# Nanobody substitutions against a PIN domain protein

The target is a PIN domain-containing protein from Alphaproteobacteria. Its site combines hydrophobic helical residues with loops rich in acidic side chains.

Target: MRLLLDTHALLWWLNDDEKLGNHARGLIGDPENDVLVSAVSLWEITVKLRIGKLDADIGEILAVLPDQGFDRLDITDAHLVALTALPLHHRDPFDHLLMAQAVAEGAHFVSQDQNVALYGIPFVTCSDPVVS

Starting nanobody: QLQLVESGGGLVQAGGSLRLSCTASGFTNKMGWFRQGPGKEREFVASISRRARFIYYADSVKGRFTISRDNAKNTLYLQMNSLKSEDTAVYYCAAPGEGSYPLSLTAPSVSYWGKGTRVTVSS

Structure prediction before any mutation:
Amino acid sequence: MRLLLDTHALLWWLNDDEKLGNHARGLIGDPENDVLVSAVSLWEITVKLRIGKLDADIGEILAVLPDQGFDRLDITDAHLVALTALPLHHRDPFDHLLMAQAVAEGAHFVSQDQNVALYGIPFVTCSDPVVS
Amino acid sequence: QLQLVESGGGLVQAGGSLRLSCTASGFTNKMGWFRQGPGKEREFVASISRRARFIYYADSVKGRFTISRDNAKNTLYLQMNSLKSEDTAVYYCAAPGEGSYPLSLTAPSVSYWGKGTRVTVSS
């Protein structure tokens, strides 16, 4: 399957963070899956670094990405056209463009954001389901 | 606030071994060890990610020290073998804060420090 990582899913994968559960981690690590990392996520990281909302090193991230077996995804006209058709359920322009890219690329969107379910797009939650 | 408590320091002869422990009061993702020798700045020793997918060592300790962790016990370990006099230092347990995603654990990226445990290597 094709997976598009949202920005936090990328950061959690690169940091071995427990917020990325076993199911999502298994999909991302499976060599049969095509994992996409968008320029939008790299842009979001840079914006948040500049305004003090995130602590990360973009240079380190760029240096390790080639070793992960991920495909890099640029922003295309088709992605921007797909964005115009997307509903507005929350105020996150990074998420909006990432979801539009996922739809245009035929990818499952990997995210923990509760608002993703409102968009009716294929997605994978980052955390494992809670079983009680 | 997350609290980190080190133990296992002591006096050891050169060529000997020690195992340091650090118990965390709560959940941690990345953890690491730093050390501060007499008259020196605090320096990186080793770091480990939650599931041990990413492990880094300072060049001065590669092949001699092994970092590990037991997540069920919230405990970080440093196995120190083939100790040298230049390994004499106070060893600090370290963790970054929430919302911090350093790939390389650096002193500025640390939000939580232990009080340290002293290791003295005699010749």
């Amino acid at each position: 399957m094709r997976l598009l990582l949202d920005t936090h899913a990328l950061l959690w994968w690169l940091n071995d963070d427990e917020k990325l559960g076993n199911h999502a981690r298994g999909l991302i690590g499976d060599p049969e899956n095509d994992v996409l990392v968008s320029a939008v996520s790299l842009w979001e990281i840079t914006v948040k670094l500049r305004i003090g909302k995130l602590d990360a090193d973009i240079g380190e991230i760029l240096a390790v990405l080639p070793d992960q077996g991920f495909d890099r995804l640029d922003i295309t006209d088709a992605h921007l056209v797909a964005l115009t058709a997307l509903p507005l359920h929350h105020r996150d322009p990074f998420d909006h463009l990432l979801m539009a890219q996922a739809v245009a690329e035929g990818a499952h969107f990997v995210s923990q954001d509760q608002n993703v379910a409102l968009y009716g797009i294929p997605f994978v939650t980052c955390s494992d389901p809670v079983v009680s | 606030q997350l609290q980190l408590v080190e133990s296992g320091g002591g006096l050891v002869q050169a060529g000997g071994s020690l195992r340091l422990s650090c118990t965390a009061s709560g959940f941690t993702n990345k953890m690491g060890w730093f050390r501060q020798g007499p008259g020196k700045e605090r320096e990186f020793v080793a770091s480990i990610s939650r599931r041990a997918r990413f492990i880094y060592y300072a060049d001065s300790v590669k092949g001699r020290f092994t970092i590990s962790r037991d997540n069920a016990k919230n405990t970080l370990y440093l196995q120190m073998n083939s100790l040298k006099s230049e390994d004499t230092a106070v060893y600090y347990c370290a963790a970054p804060g929430e919302g911090s995603y350093p790939l390389s654990l650096t002193a500025p990226s640390v939000s939580y420090w232990g009080k340290g445990t002293r290791v003295t290597v005699s010749s």

All structures here, like every gain, loss or tie, are computational estimates rather than measurements. Numbering is sequential along each chain, without an antibody scheme. Each variant is built on and compared with the reference, the best design so far. Substitutions are always in the binder.

## Around target D16 and D55

R53V/S100N replaces an arginine that contacts target W13 and salt-bridges D16, and a serine that hydrogen-bonds to target D55. The pair seems to hurt predicted binding. No reliable pose emerges, so lost polar contacts are only a possible cause.

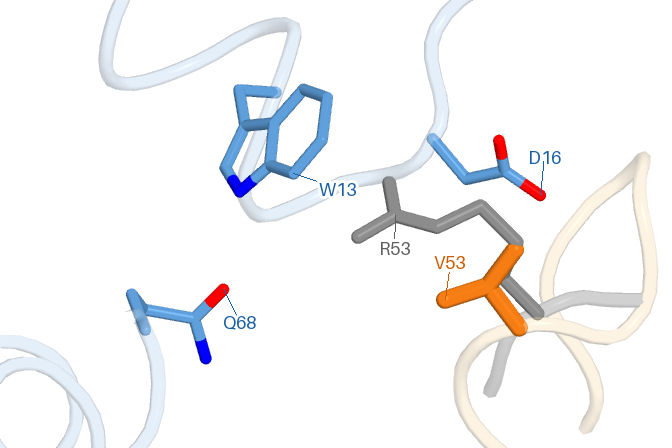
R53V near target W13, D16 and Q68, with the old side chain gray, the new one orange and target residues blue. These views use one predicted model apiece and draw its polar contacts as dashes; a bond that most other predictions lack is treated as absent in the text.

R53N/Y101S changes the same arginine and a tyrosine that lies against target L11, W12, N15 and L54. The binder may well bind far less avidly, the prediction suggests. Its placement is uncertain, but serine probably cannot cover the surface the ring does.

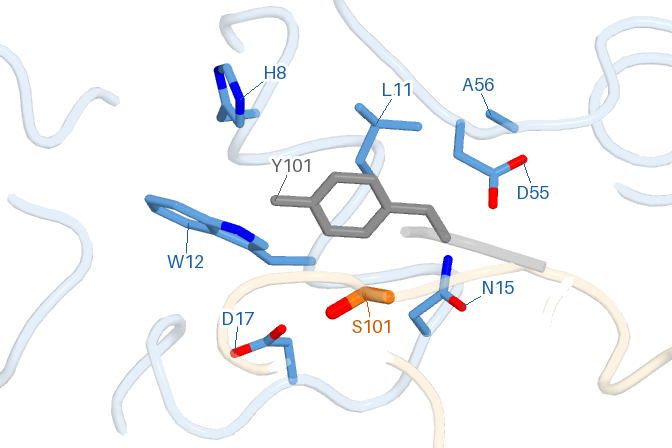
Y101S overlaid on the reference pose, amid target L11, W12, N15 and D55.

F54R/S100G removes a ring resting on target L14 and D16, plus the hydroxyl bonded to target D55. This renders the modelled binder less sticky. Without a dependable structure, a charge beside leucine and a looser loop are both candidate explanations.

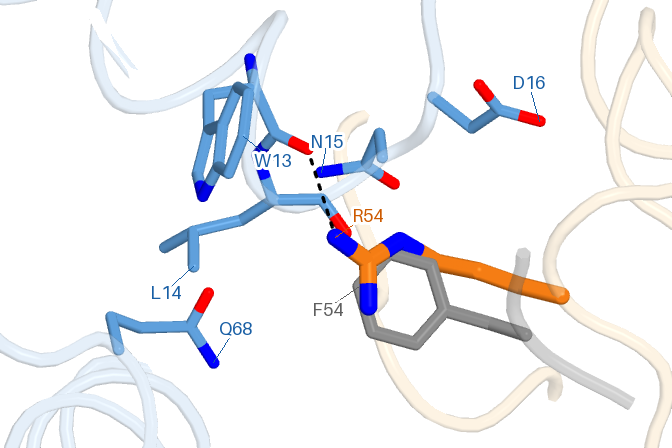
F54R beside target W13, L14 and D16.

F54Y/Y101F adds a hydroxyl to the ring on target L14 and removes one from the tyrosine hydrogen-bonded to target W12. With both in place, predicted binding is about the same, and the reference stays. F101 keeps the packing and adds target H8, while Y54 leaves L14 and binder R53 loses its salt bridge. The ring at 101 appears to matter more than its hydroxyl.

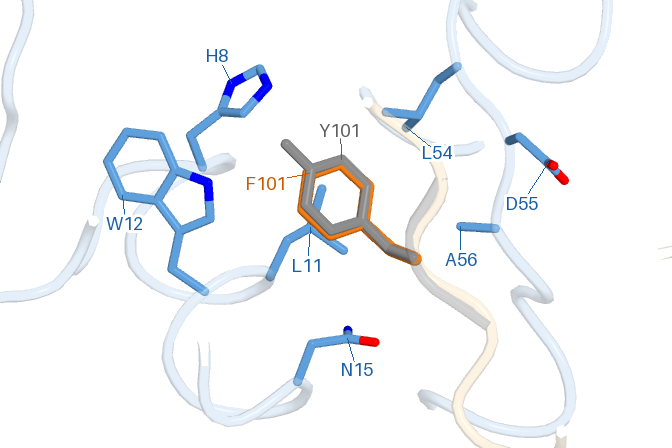
Y101F among target H8, L11, W12, N15 and L54.

## Target E60 and the D16–E18 loop

A52H/L103N alters an alanine grazing target D16 and a leucine seated against target L14, E60 and V64. The computed interaction is undermined. The new contacts are unresolved, though polar asparagine likely suits this largely greasy patch poorly.

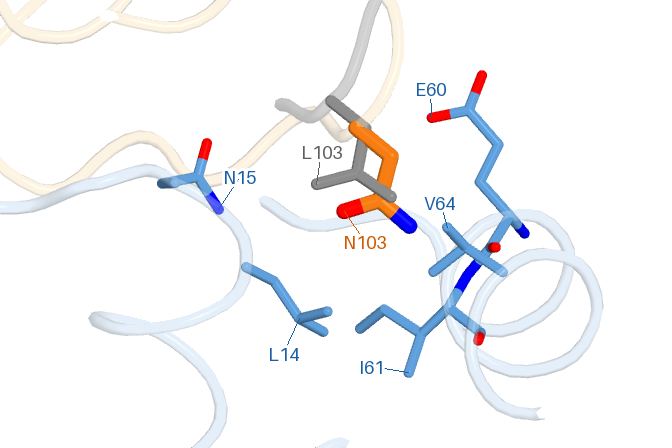
L103N facing target L14, E60, I61 and V64.

R51P/S104G replaces an arginine touching target D16, N22 and R25, and a serine hydrogen-bonded to target E60. This seems to hurt modelled binding. No pose is trustworthy, but proline could disrupt the backbone hydrogen bond from position 51 to D16.

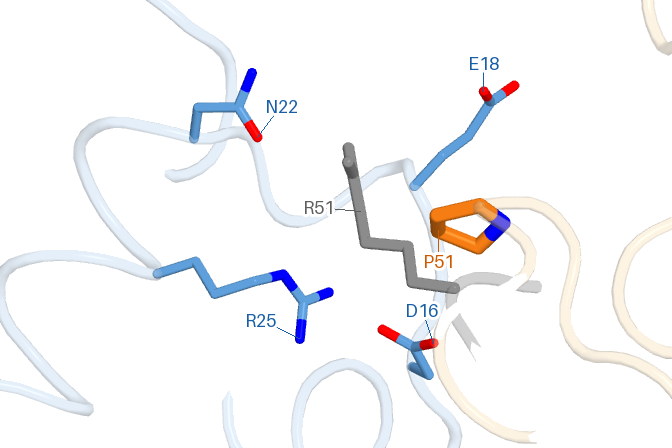
R51P near target D16, E18, N22 and R25.

N29E/Y101R changes an asparagine bonded to target D17 and the E18 backbone, along with the tyrosine against target W12. The binder is expected to bind far less avidly. The geometry is unsettled; plausibly the acidic loop repels glutamate, and arginine stands in poorly for the ring.

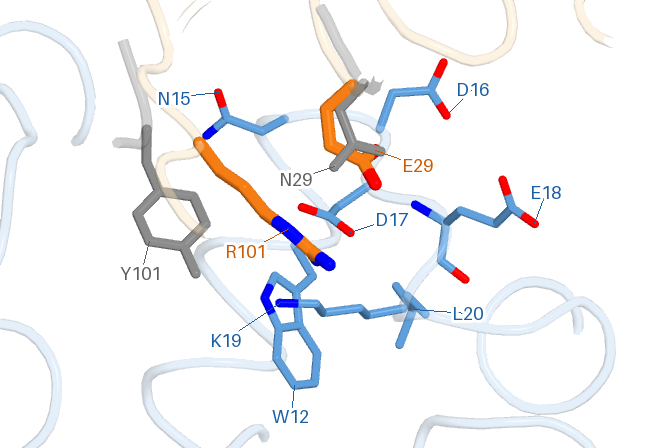
Y101R and N29E overlaid on the reference pose, near target W12, N15, D17 and E18.

R53S/S104R exchanges the arginine on target W13 and D16 and the serine on target E60. The computed binder becomes stickier, making this the new reference. S53 hydrogen-bonds to D16, R104 lies along E60 with the backbone bond intact, and binder R50 gains packing against target E18. Positive charge near E60 may outweigh the lost salt bridge, although neither substitution is tested alone.

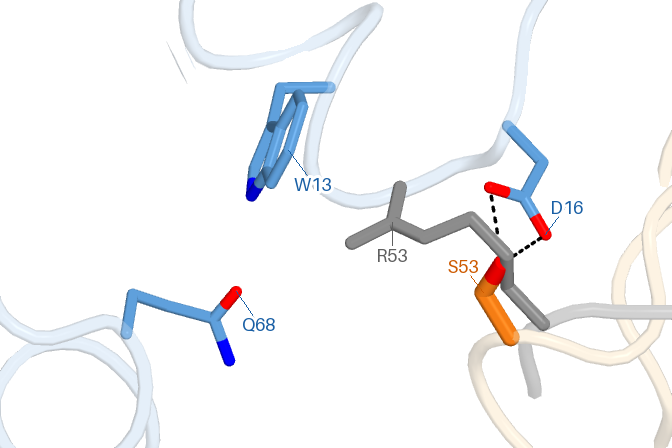
R53S beside target W13, D16 and Q68.

S53R/F54W replaces that D16-bonded serine and a phenylalanine now touching target W13, L14, D16 and Q68. The model suggests roughly unchanged binding, so neither is kept. R53 reaches W13 and Q68 without a D16 salt bridge, while W54 trades its packing for a hydrogen bond to the L14 backbone. Gains and losses may cancel.

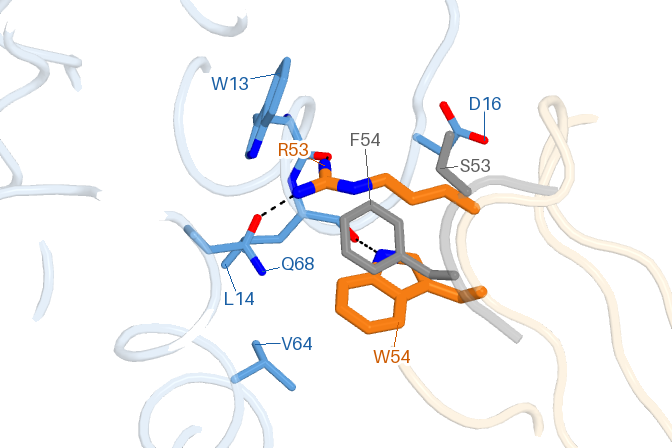
F54W and S53R near target W13, L14, D16 and Q68.

## Target L54–D57 and the neighbouring helices

R51K/Y101V alters the arginine spanning target D16, N22 and R25 and the tyrosine spanning target L11 to L54. The predicted interaction is severely undermined. There is no reliable pose to inspect, but a large loss again accompanies removal of the ring, and valine may be too short to replace it.

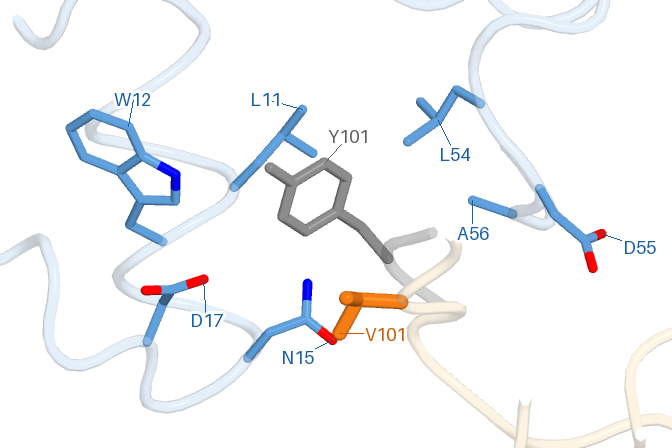
Y101V among target L11, W12, N15 and L54.

S53R/S109F changes the serine bonded to target D16 and another that only brushes target D55. This seems to help predicted binding greatly, and both are carried forward. R53 contacts target W13 and Q68 and salt-bridges D16, while F109 covers target D55, A56 and D57. The added surface and restored bridge could both contribute, even as binder Y101 loses its hydrogen bond to W12.

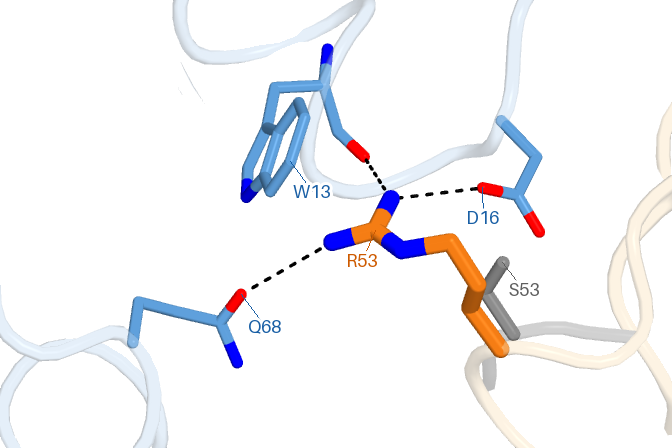
S53R beside target W13, D16 and Q68.

A52H/L103I revisits the alanine skimming target D16 and the leucine on target L14, E60 and V64. The modelled binder may well bind more avidly, and it becomes the reference. H52 still hardly engages, but I103 adds target I61, and binder K30 gains contacts with target L14 and N15. Since A52H also accompanied L103N, the contrast points toward hydrophobic fit at 103, albeit in different backgrounds.

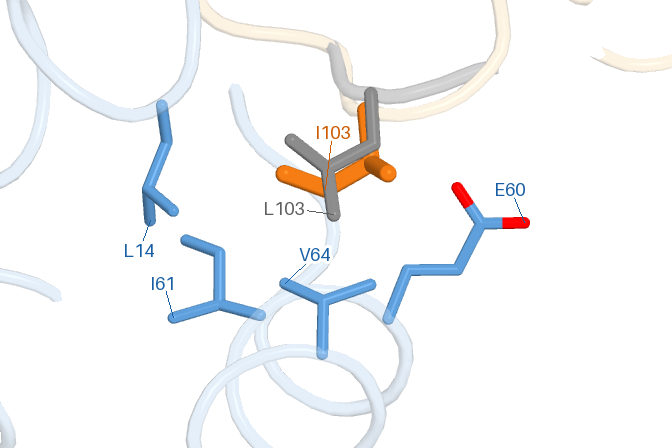
L103I facing target L14, E60, I61 and V64.

G99E/F109L replaces a glycine whose backbone pairs with that of target D55, and the ring across target D55–D57. With these in place, computed binding is worse. E99 keeps the backbone bond and adds target H8 and L54, but L109 reaches only D55. Reduced coverage, or another acid near this acidic loop, may be responsible.

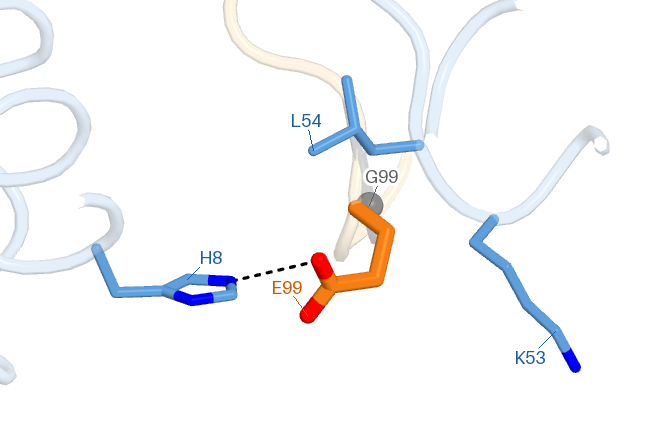
G99E near target H8, K53 and L54.

Y101M/R104N changes the tyrosine on target L11, N15 and L54 and an arginine that now salt-bridges target E60. The modelled interaction weakens. M101 keeps the same neighbours, N104 retains only the backbone bond, and binder G99 loses its bond to D55. Methionine's hydrophobic length may explain why this loss is milder than those involving serine, arginine or valine at 101.

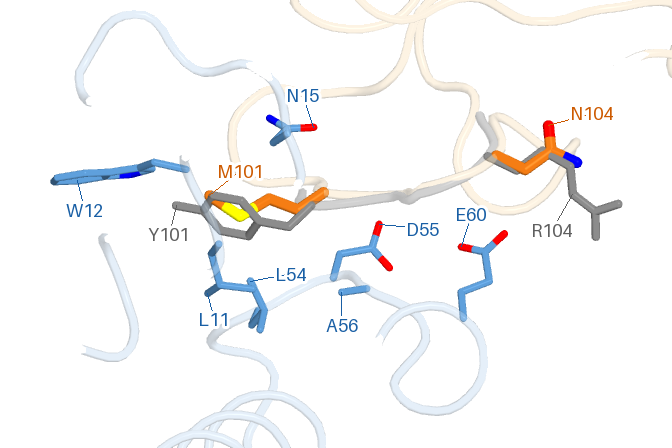
Y101M and R104N with target L11, N15, L54 and E60.

## Target Q68 and the acidic loops

R51E/F54Y reverses a positive charge close to target R25 and modifies the ring on target L14 and Q68. This seems to hurt predicted binding. Y54 gains a hydrogen bond to Q68 as binder R53 loses its own. E51 gives up target N22 and R25, and binder R50 loses its salt bridge to target E18. Relieving a repulsion apparently does not repay these disruptions.

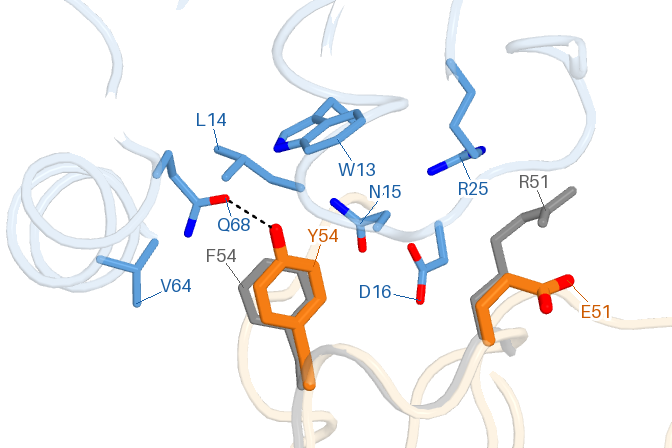
F54Y and R51E near target L14, D16, R25 and Q68.

K30R/R53S replaces a lysine bonded to target N15 and the L14 backbone, and the arginine on target W13, D16 and Q68. The binder is expected to bind far less avidly. R30 keeps only the L14 bond and S53 holds only D16, so the likely cost is a thinner network around adjacent target residues.

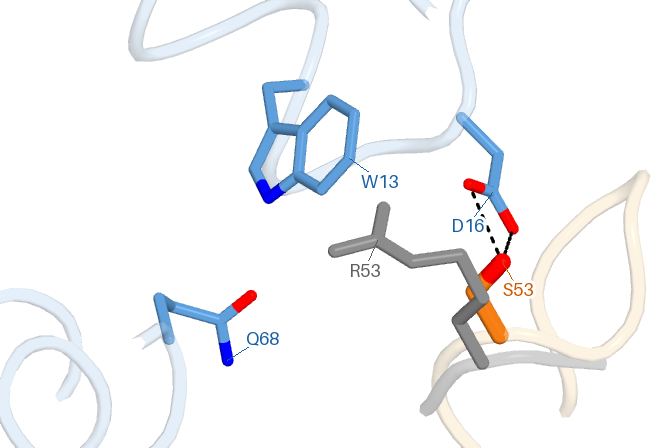
R53S with target W13, D16 and Q68.

R53S/R104N removes the arginines that salt-bridge target D16 and E60. This renders the computed binder less sticky. Hydrogen bonds to both acids survive, but the bridges vanish, as does binder K30's hydrogen bond to target N15. Neutral groups probably complement this acidic surface less well.

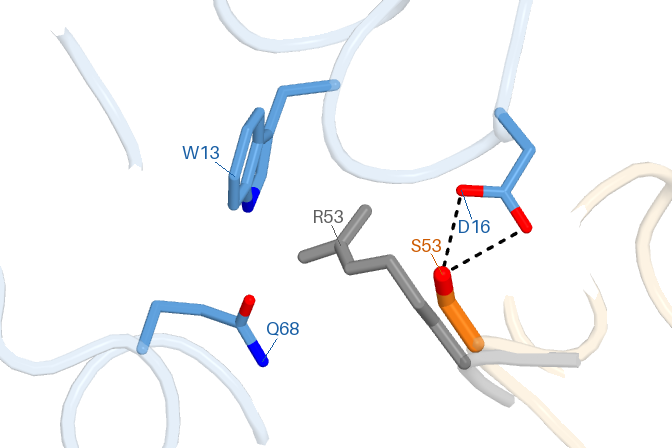
R53S next to target W13, D16 and Q68.

S100K/F109N changes a serine now at the fringe of target D55 and the phenylalanine over target D55–D57. With both in place, predicted binding is far worse. K100 rests against D55, but N109 finds no lasting contact and binder G99 loses its backbone bond. An added positive charge seemingly cannot replace close packing on this loop.

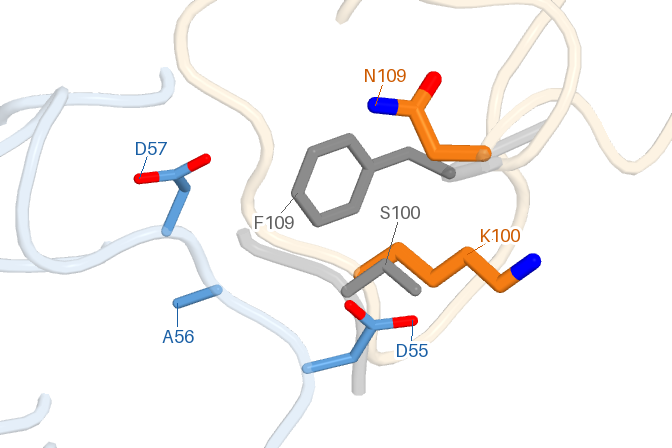
F109N and S100K beside target D55, A56 and D57.

## The whole interface

The best design carries A52H/L103I/S104R/S109F. It is predicted to bind far better than the start, with a confidently modelled interface.

Final nanobody: QLQLVESGGGLVQAGGSLRLSCTASGFTNKMGWFRQGPGKEREFVASISRRHRFIYYADSVKGRFTISRDNAKNTLYLQMNSLKSEDTAVYYCAAPGEGSYPIRLTAPFVSYWGKGTRVTVSS

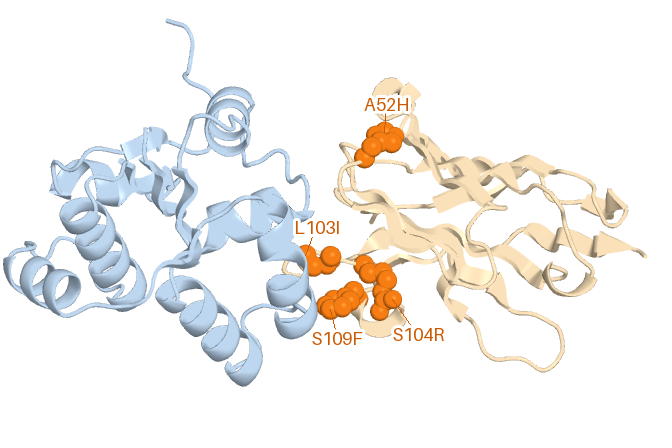
The final complex, with the target pale blue, the binder pale orange and side chains differing from the start as orange spheres.

The predictions favor hydrophobic packing surrounded by positive charge. On the binder, that means an aromatic ring at 101 against target L11 and L54, isoleucine at 103 against target L14, I61 and V64, and phenylalanine at 109 across target D55–D57. Binder R50, R53 and R104 pair with target E18, D16 and E60, supported by binder K30, R51, G99 and an aromatic residue at 54.

They disfavor small or charged residues at 101, asparagine at 103 or 109, proline at 51 and new acids near the acidic loops. Because substitutions come in pairs, each preference is an inference, and H52 has no clear role of its own.